The surface that this binder covers on its target, an N-acetyltransferase domain-containing protein, is made mostly of loops, with a little helix and strand among them. The binder is a 63-residue minibinder that meets it through its first and third helices.

The target's sequence is: MLQMDWLSHHMDKCDLMAEWLYQEFSYEFTQQSLASWQHEFSAGQHDGRWKCLIATEQGQLLGGASLADNDLPDRPELGPWLACVYIAPEARRRGLAAQLIEGICTHAREAGFSTLYLHTHSQSHYYAKLGWEEVERFEAWGKEQCLMARRL

The starting design, our first baseline, is: SREAYLRWARERFRRFLRREYAKRGLPDEDAERLYERVADRYPNDYDGFRAAWSAIYRELKAQ

The predicted pose of the binder on its target:
């Protein structure tokens, strides 16, 4: 049975989720070890830096998406963010990313936020289909990035 | 909770101000005074707090 719940209720999955993010976004972690990131992501689930929604099936982690207070250090005025979106390869093509993203947007709206941001180097077309609008383009980590926003 | 997110945003803003003031040779006391003014003006208003931060960010970058 497919389940979606907050990572903070299933912390035995946290180190694996963090490892998947570290590998997927390796170009962002050049100054940080995996262990340091796993510690930071774990602590961050309880102090408001991330609120990560995960998908599981038969006890297996399939992916996650997070509401984050910061995701672009050079733009500290922007926030909050949709961040840390990843689906394991074997769980793709099931609409899980869209469900997790909508869960985060619903949570953010209910918490009283009016706008959510993200940045992506390769998925702007995908997020546009989900109602996100391009705000600007910029270069980071050697890649052209698209800053996008969604009104909640 | 929105209160938790606002608390985290305030902490990051406070550190941002101290760093930017230190770069400019300005006193930590002045950075703290600005932090308190913004935090007091938007005690429960995340959007207002972020807008104020954005205005300050642009002003500092224009210097």

Helix 1 lies across target residues Asp47 to Arg49 and Leu67 to Asn70, while helix 3 follows the target loop from Asp74 to Pro80. Both reach the loop carrying target Phe113. Every structure and effect here comes from computing and comparing models, with nothing measured. Each mutant is made from the baseline, the best design so far, and judged against it.

## Trp8His

What is the net effect on binding when the baseline takes Trp8His? None is predicted. In helix 1, Trp8 hydrogen-bonds to the backbone of target Asp47 and rests against target Asp47, Gly48 and Arg49. Histidine gives up Arg49 but keeps the rest, and binder Arg50 picks up target Gly79. The smaller ring seems to do enough, and the baseline stays.

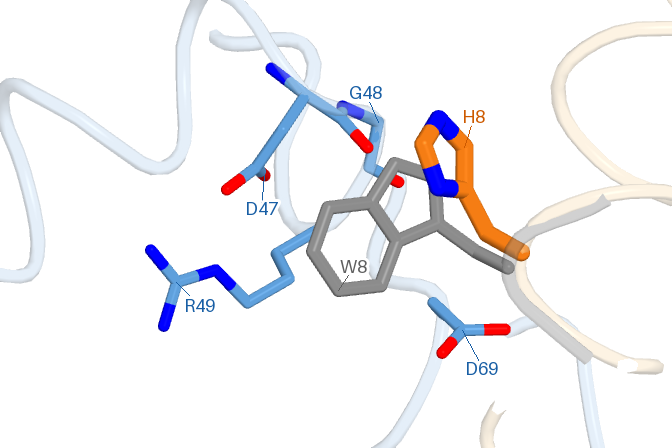
Trp8His, with the old side chain gray, the new one orange, and target Asp47, Gly48, Arg49 and Asp69 blue. Here and below, any dashes link polar atoms that lie close in one sampled model; a bond that most other predictions lack is treated as absent in the text.

## Phe16Tyr/Arg50Phe

Is binding lost with Phe16Tyr/Arg50Phe? Yes, predicted binding declines. Phe16 in helix 1 touches target Pro76, and Arg50 in helix 3 hydrogen-bonds to the backbone of target Asp69, Pro76 and Leu78. The mutant cannot be placed reliably on the target. Phenylalanine's inability to donate those bonds is a likely cause, though the two replacements are not separated here.

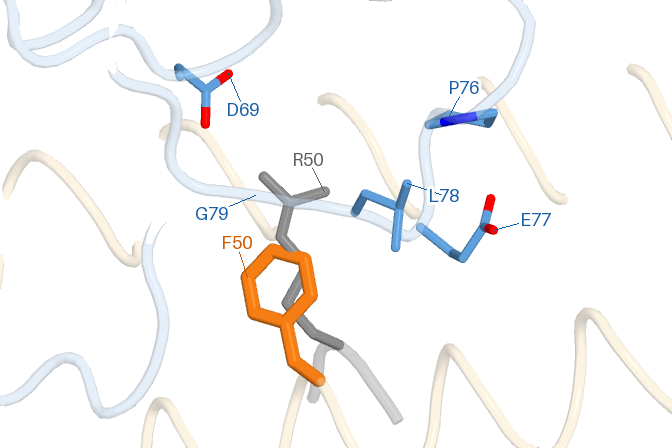
Arg50Phe beside target Asp69 and Pro76 to Gly79.

## Phe16Glu/Ser54Ala

Would Phe16Glu/Ser54Ala tighten or loosen the grip on the target? Loosen it, the model says, and no dependable pose emerges. Glutamate puts a charge where Phe16 offers target Pro76 a nonpolar ring, and alanine removes the hydroxyl of Ser54, which sits in helix 3 against target Glu77. Either could be responsible.

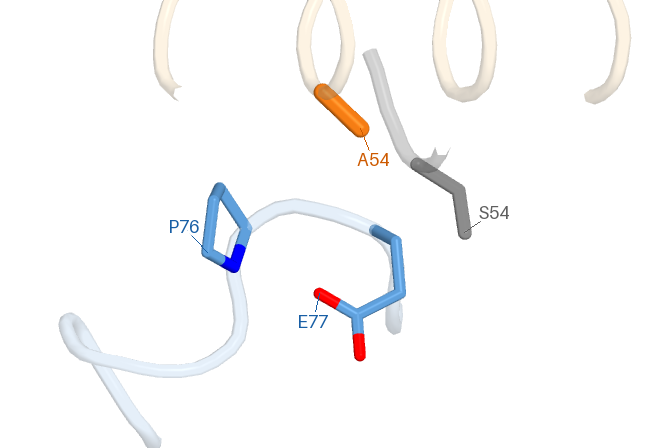
Ser54Ala beside target Pro76 and Glu77.

## Asp47Ala/Ser54Arg

Does Asp47Ala/Ser54Arg compromise recognition of the target? Yes, recognition is predicted to suffer, and the binder's position becomes uncertain. The binder's own Asp47, in helix 3, hydrogen-bonds to target Ser114, which an alanine side chain cannot do. Arginine might look a good partner for target Glu77, but any such attraction fails to rescue the pair.

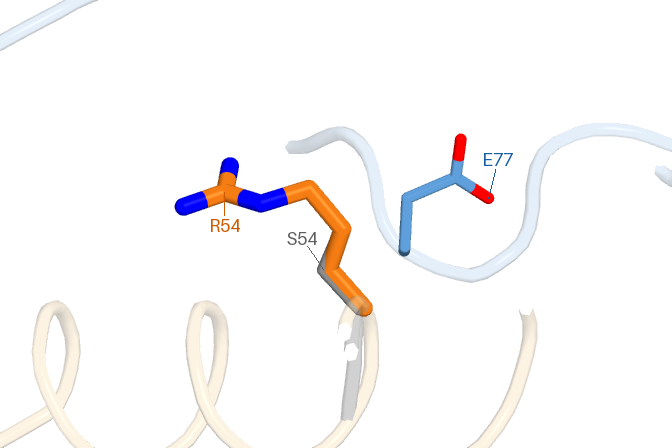
Ser54Arg near target Glu77, with the mutant laid onto the baseline's pose.

## Arg50Gly

How would you describe the impact of Arg50Gly on predicted binding? Negative, most likely. Glycine leaves no side chain to reach the backbone of target Asp69, Pro76 and Leu78, and the model finds no convincing complex. Losing those bonds may be enough, although glycine also tends to destabilize a helix.

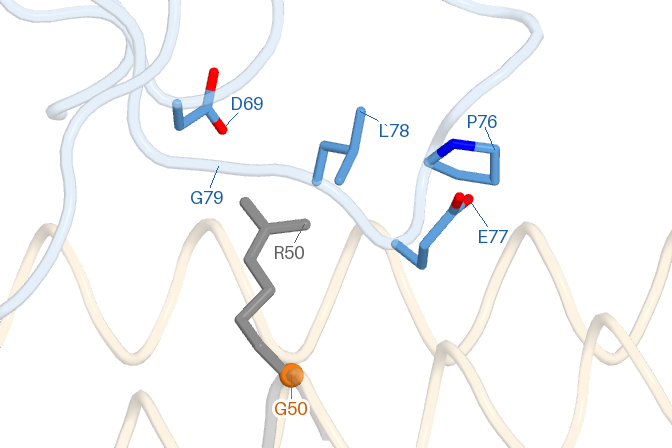
Arg50Gly laid onto the baseline's pose, near target Asp69 and Pro76 to Gly79.

## Tyr5Thr

What is the net effect of altering the baseline with Tyr5Thr? A net loss in computed binding. Tyr5 extends from helix 1 to target Gly48, Leu67 and Phe113, a largely nonpolar patch. The mutant has no trustworthy pose, plausibly because threonine is too short to cover that patch and its branched side chain suits a helix poorly.

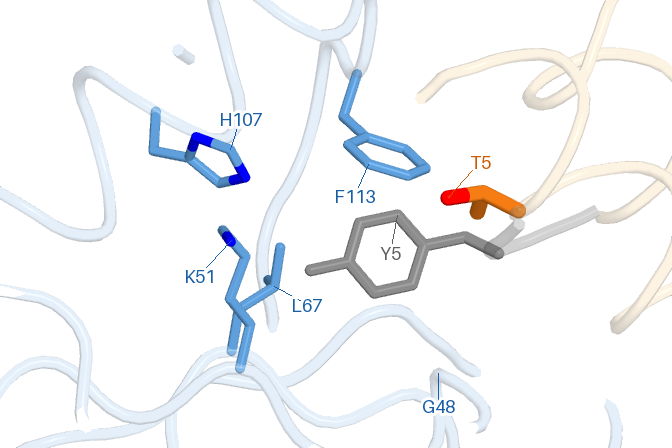
Tyr5Thr among target Gly48, Leu67, His107 and Phe113.

## Tyr46Phe

Is binding lost with Tyr46Phe? Yes, it is expected to decline. Tyr46 in helix 3 lies against target Gly79, Pro80 and Phe113. Phenylalanine keeps the ring, yet the model no longer settles on an arrangement. The hydroxyl appears to matter, though these packing contacts do not explain why.

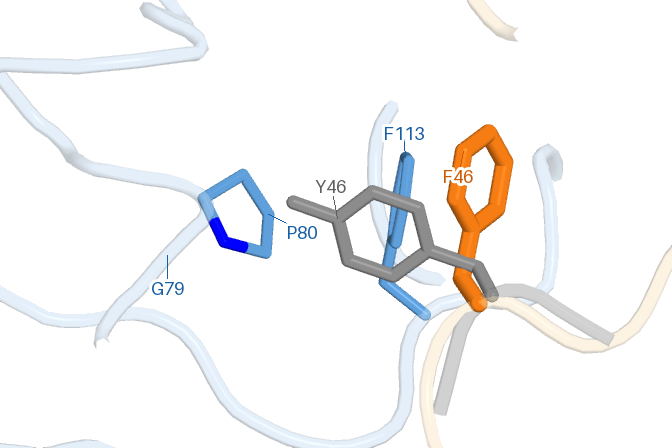
Tyr46Phe laid onto the baseline's pose, beside target Gly79, Pro80 and Phe113.

## Arg50Ala/Trp53Leu

Would Arg50Ala/Trp53Leu tighten or loosen the grip? The prediction is a looser grip, with no clear docking position. Alanine removes Arg50's bonds to the target backbone, while leucine replaces the broad ring that Trp53, a turn further along helix 3, sets against target Pro76. This mutant cannot tell us how the cost divides.

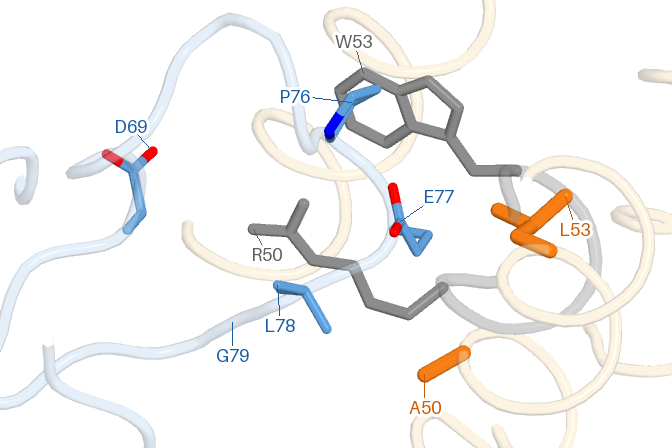
Arg50Ala/Trp53Leu beside target Asp69 and Pro76 to Gly79.

## Asp47Trp/Tyr57Lys

Does Asp47Trp/Tyr57Lys compromise recognition? Yes, in the model it does, leaving the pose in doubt. Binder Asp47, the partner of target Ser114, becomes a bulky ring. Tyr57 in helix 3, which bonds to the backbone of target Asp74 and leans on target Pro76 and Glu77, becomes a flexible, charged chain. Either exchange could unsettle the helix's seating.

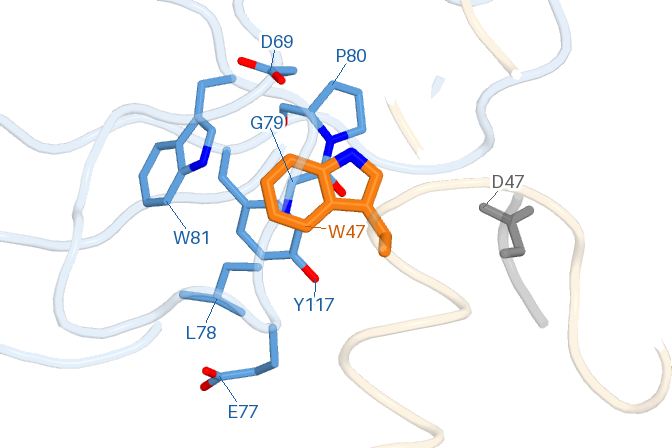
Binder Asp47Trp laid onto the baseline's pose, near target Glu77 to Trp81 and Tyr117.

## Tyr46Gly

How would you describe the impact of Tyr46Gly? Most likely negative for modelled binding. The whole ring covering target Gly79, Pro80 and Phe113 disappears, and no reliable complex remains. Since even phenylalanine falls short here, the position seems to need the complete tyrosine.

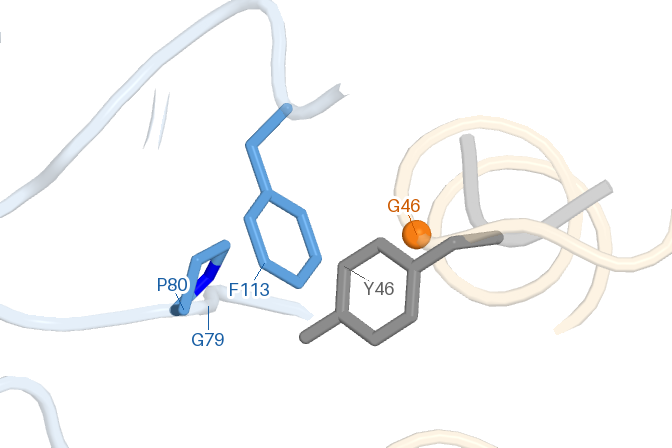
Tyr46Gly laid onto the baseline's pose, beside target Gly79, Pro80 and Phe113.

## Arg50Ala

What is the net effect of Arg50Ala alone? A predicted net loss in binding, again without a credible pose. Alanine is comfortable in a helix, so flexibility is unlikely to be the whole story behind Arg50Gly. The shared problem is probably the missing guanidinium group, which is well suited to bonding with a loop's exposed carbonyls.

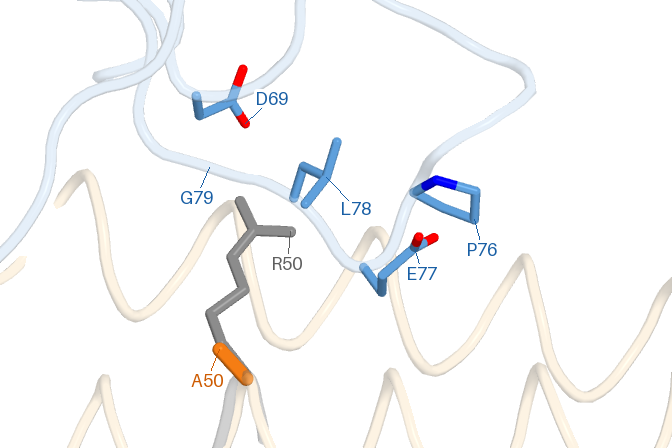
Arg50Ala laid onto the baseline's pose, near target Asp69 and Pro76 to Gly79.

## Trp53Phe

Is binding lost with Trp53Phe? No, a large gain is predicted, and this mutant becomes the baseline. Phenylalanine keeps tryptophan's contact with target Pro76 and adds Glu77. In helix 1, Tyr5 gains a hydrogen bond to the backbone of target Leu67 and contacts with target Ala68 and Asp69. Binder Arg2 loses its bond to target Gly112, and binder Tyr57 leaves Pro76. The smaller ring may let both helices settle more snugly.

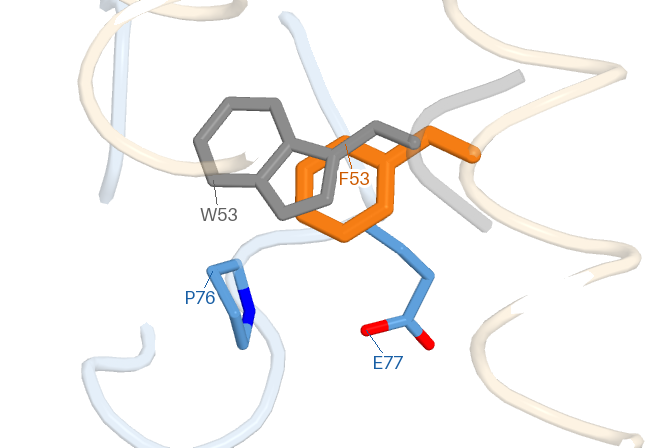
Trp53Phe beside target Pro76 and Glu77.

## Phe53Leu

Would Phe53Leu tighten or loosen the grip? Loosen it greatly, by prediction. Without the ring against target Pro76 and Glu77, the binder has no well-defined placement. Leucine is also hydrophobic, so what is missing is probably the flat aromatic face, a good partner for proline.

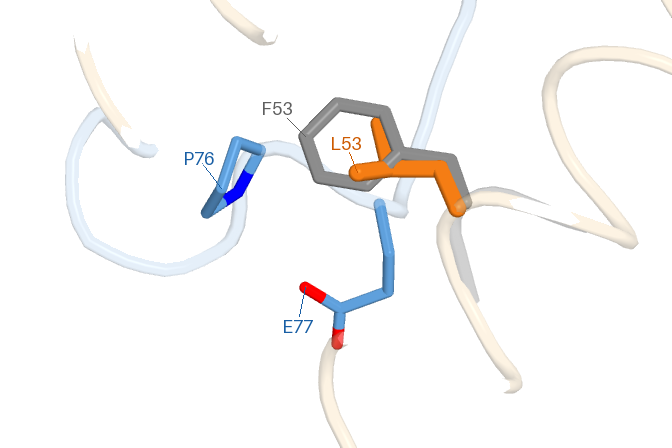
Phe53Leu beside target Pro76 and Glu77.

## Tyr5Ile/Phe53Asn

Does Tyr5Ile/Phe53Asn compromise recognition? Yes, computed recognition is severely compromised, and the pose is unreliable. Isoleucine replaces the ring spanning target Gly48, Leu67 to Asp69, Pro80 and Phe113, while a small polar asparagine replaces the ring on target Pro76 and Glu77. The result fits a need for aromatics at both positions, without isolating either.

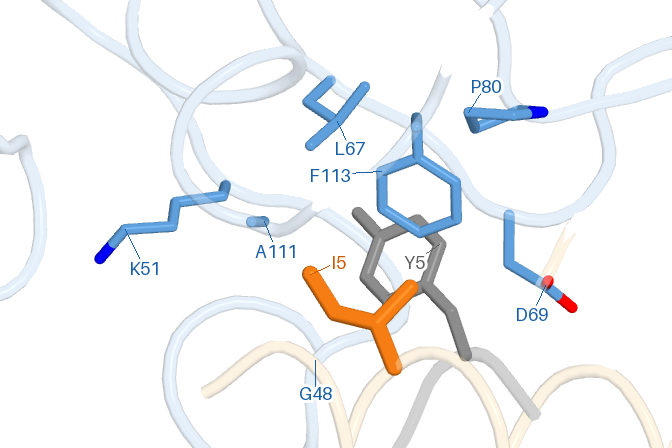
Tyr5Ile among target Gly48, Leu67, Asp69, Pro80 and Phe113.

## Tyr5Phe

How would you describe the impact of Tyr5Phe on predicted binding? Positive, most likely, and the replacement joins Phe53 in the baseline. The hydrogen bond to target Leu67 goes, but the ring keeps all its packing partners, and Arg12 in helix 1 gains a bond to the backbone of target Asp69. Position 5 apparently depends on the ring, and a partly buried hydroxyl may not repay the cost of leaving water.

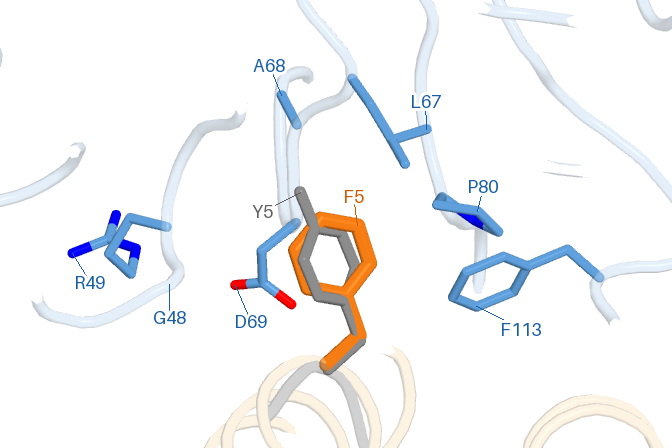
Tyr5Phe among target Gly48, Leu67 to Asp69, Pro80 and Phe113.

## Phe53Tyr

What is the net effect when the baseline takes Phe53Tyr? A large net loss in modelled binding. Tyrosine still touches target Pro76 and Glu77 and even bonds to the Pro76 backbone, while binder Arg2 regains its bond to target Gly112. However, binder Arg12 and Phe16 both leave Pro76, and binder Arg50 loses a hydrogen bond to target Tyr117. Accommodating the hydroxyl seems to cost its neighbours more than the new bond returns.

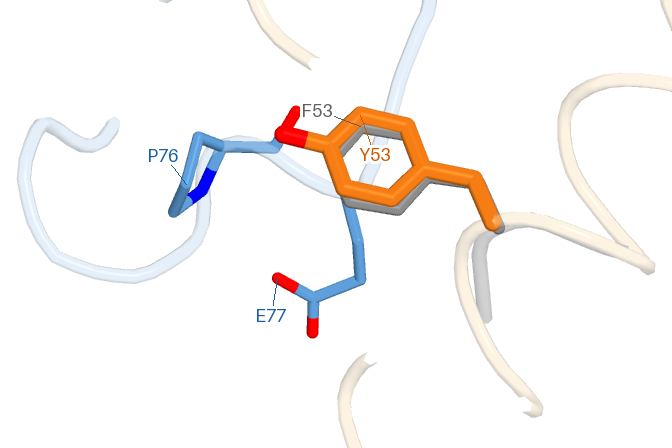
Phe53Tyr beside target Pro76 and Glu77.

## Ala4Leu/Trp8Leu

Is binding lost with Ala4Leu/Trp8Leu? No, it is predicted to improve, and both leucines enter the baseline. In helix 1, Ala4 only grazes target Asp47 and Gly48, whereas Leu4 rests on Gly48. Leu8 keeps tryptophan's contacts with target Arg49 and Asp69 but gives up target Asp47, hydrogen bond included. Binder Phe5 leaves Gly48, and binder Arg12 loses its bond to the Asp69 backbone. The leucines may share this surface more comfortably, but the contacts alone do not explain the gain, and neither replacement can take sole credit.

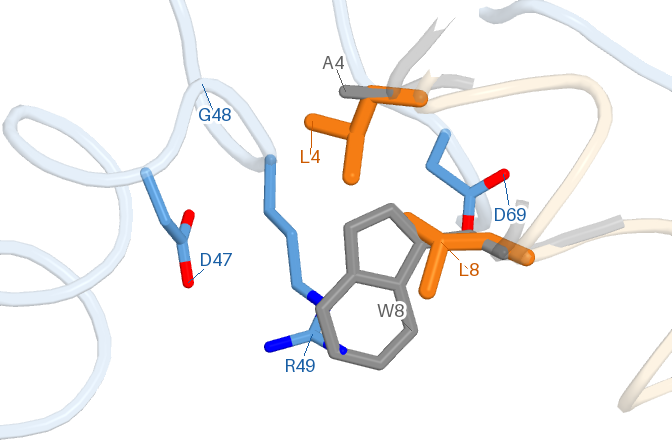
Ala4Leu/Trp8Leu beside target Asp47, Gly48, Arg49 and Asp69.

## Leu4Phe

Would Leu4Phe tighten or loosen the grip? Likely neither, according to the model, so Leu4 stays. Phenylalanine reaches beyond target Gly48 to touch target Asp47 and Arg49 as well. Those charged residues may offer little reward for extra nonpolar surface.

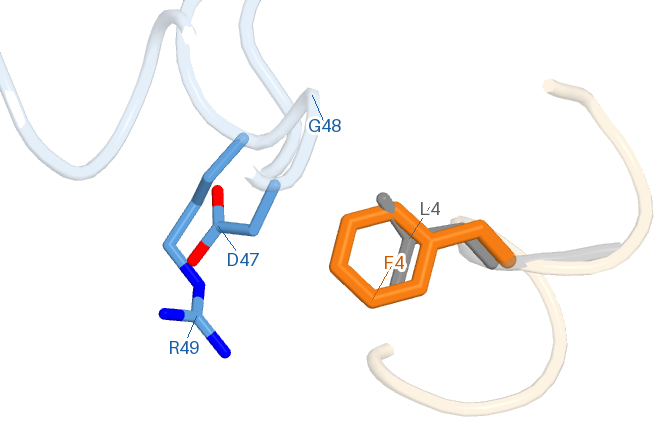
Leu4Phe beside target Asp47, Gly48 and Arg49.

## Asp47Lys/Tyr57Thr

Does Asp47Lys/Tyr57Thr compromise recognition? Yes, it is predicted to suffer badly. Lysine loses the hydrogen bond to target Ser114 and scarcely reaches it. Threonine keeps target Glu77 but loses tyrosine's bond to target Asp74 and its contact with target Arg75. Binder Tyr46 also parts from target Gly79, and binder Leu8 from target Arg49. Binder Arg50 gains contacts along target Pro76 to Leu78, evidently too little to compensate. Either replacement could drive the loss, and neither is kept.

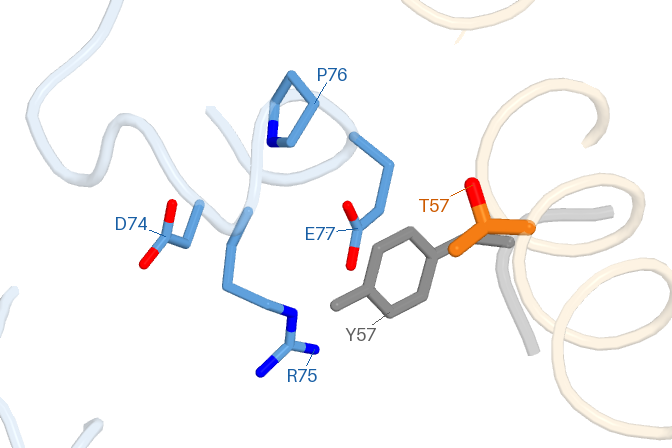
Tyr57Thr beside target Asp74, Arg75, Pro76 and Glu77.

## The resulting design

The best design overall carries Ala4Leu/Tyr5Phe/Trp8Leu/Trp53Phe. It is predicted to bind far better than the start, and its interface is modelled with confidence.

Its sequence is: SRELFLRLARERFRRFLRREYAKRGLPDEDAERLYERVADRYPNDYDGFRAAFSAIYRELKAQ

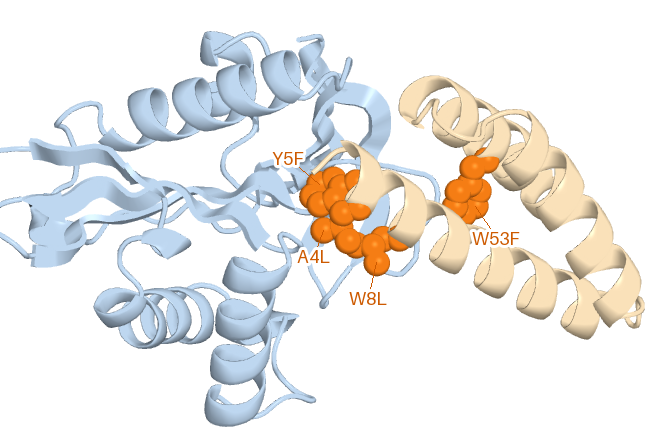
The whole final complex, with the target pale blue, the binder pale orange and the side chains that differ from the start as orange spheres.

So what does this target want from a binder? The predictions favor phenylalanine at binder position 53, against target Pro76 and Glu77, where tryptophan, leucine and tyrosine all do much worse. They favor another at position 5, over target Leu67, Pro80 and Phe113. Nearby, leucines at binder positions 4 and 8 work well together, and extra bulk at 4 adds nothing evident.

Along helix 3, the predictions favor side chains that hydrogen-bond to the target's loop backbone. In the final model, binder Arg50 bonds to the backbone of target Glu77 and also to target Tyr117, while binder Tyr46 bonds to the backbone of target Gly79, which may explain its need for a hydroxyl. Binder Asp47 and Tyr57, bonded to target Ser114 and Asp74 respectively, also look worth keeping, though the evidence comes only from double mutants.

The changes to avoid are stripping the arginine from position 50, trimming the tyrosine at 46, and removing the rings at 5 or 53. A ring's hydroxyl has to be judged site by site: the predictions favor it at 46, prefer to omit it at 5, and strongly disfavor it at 53.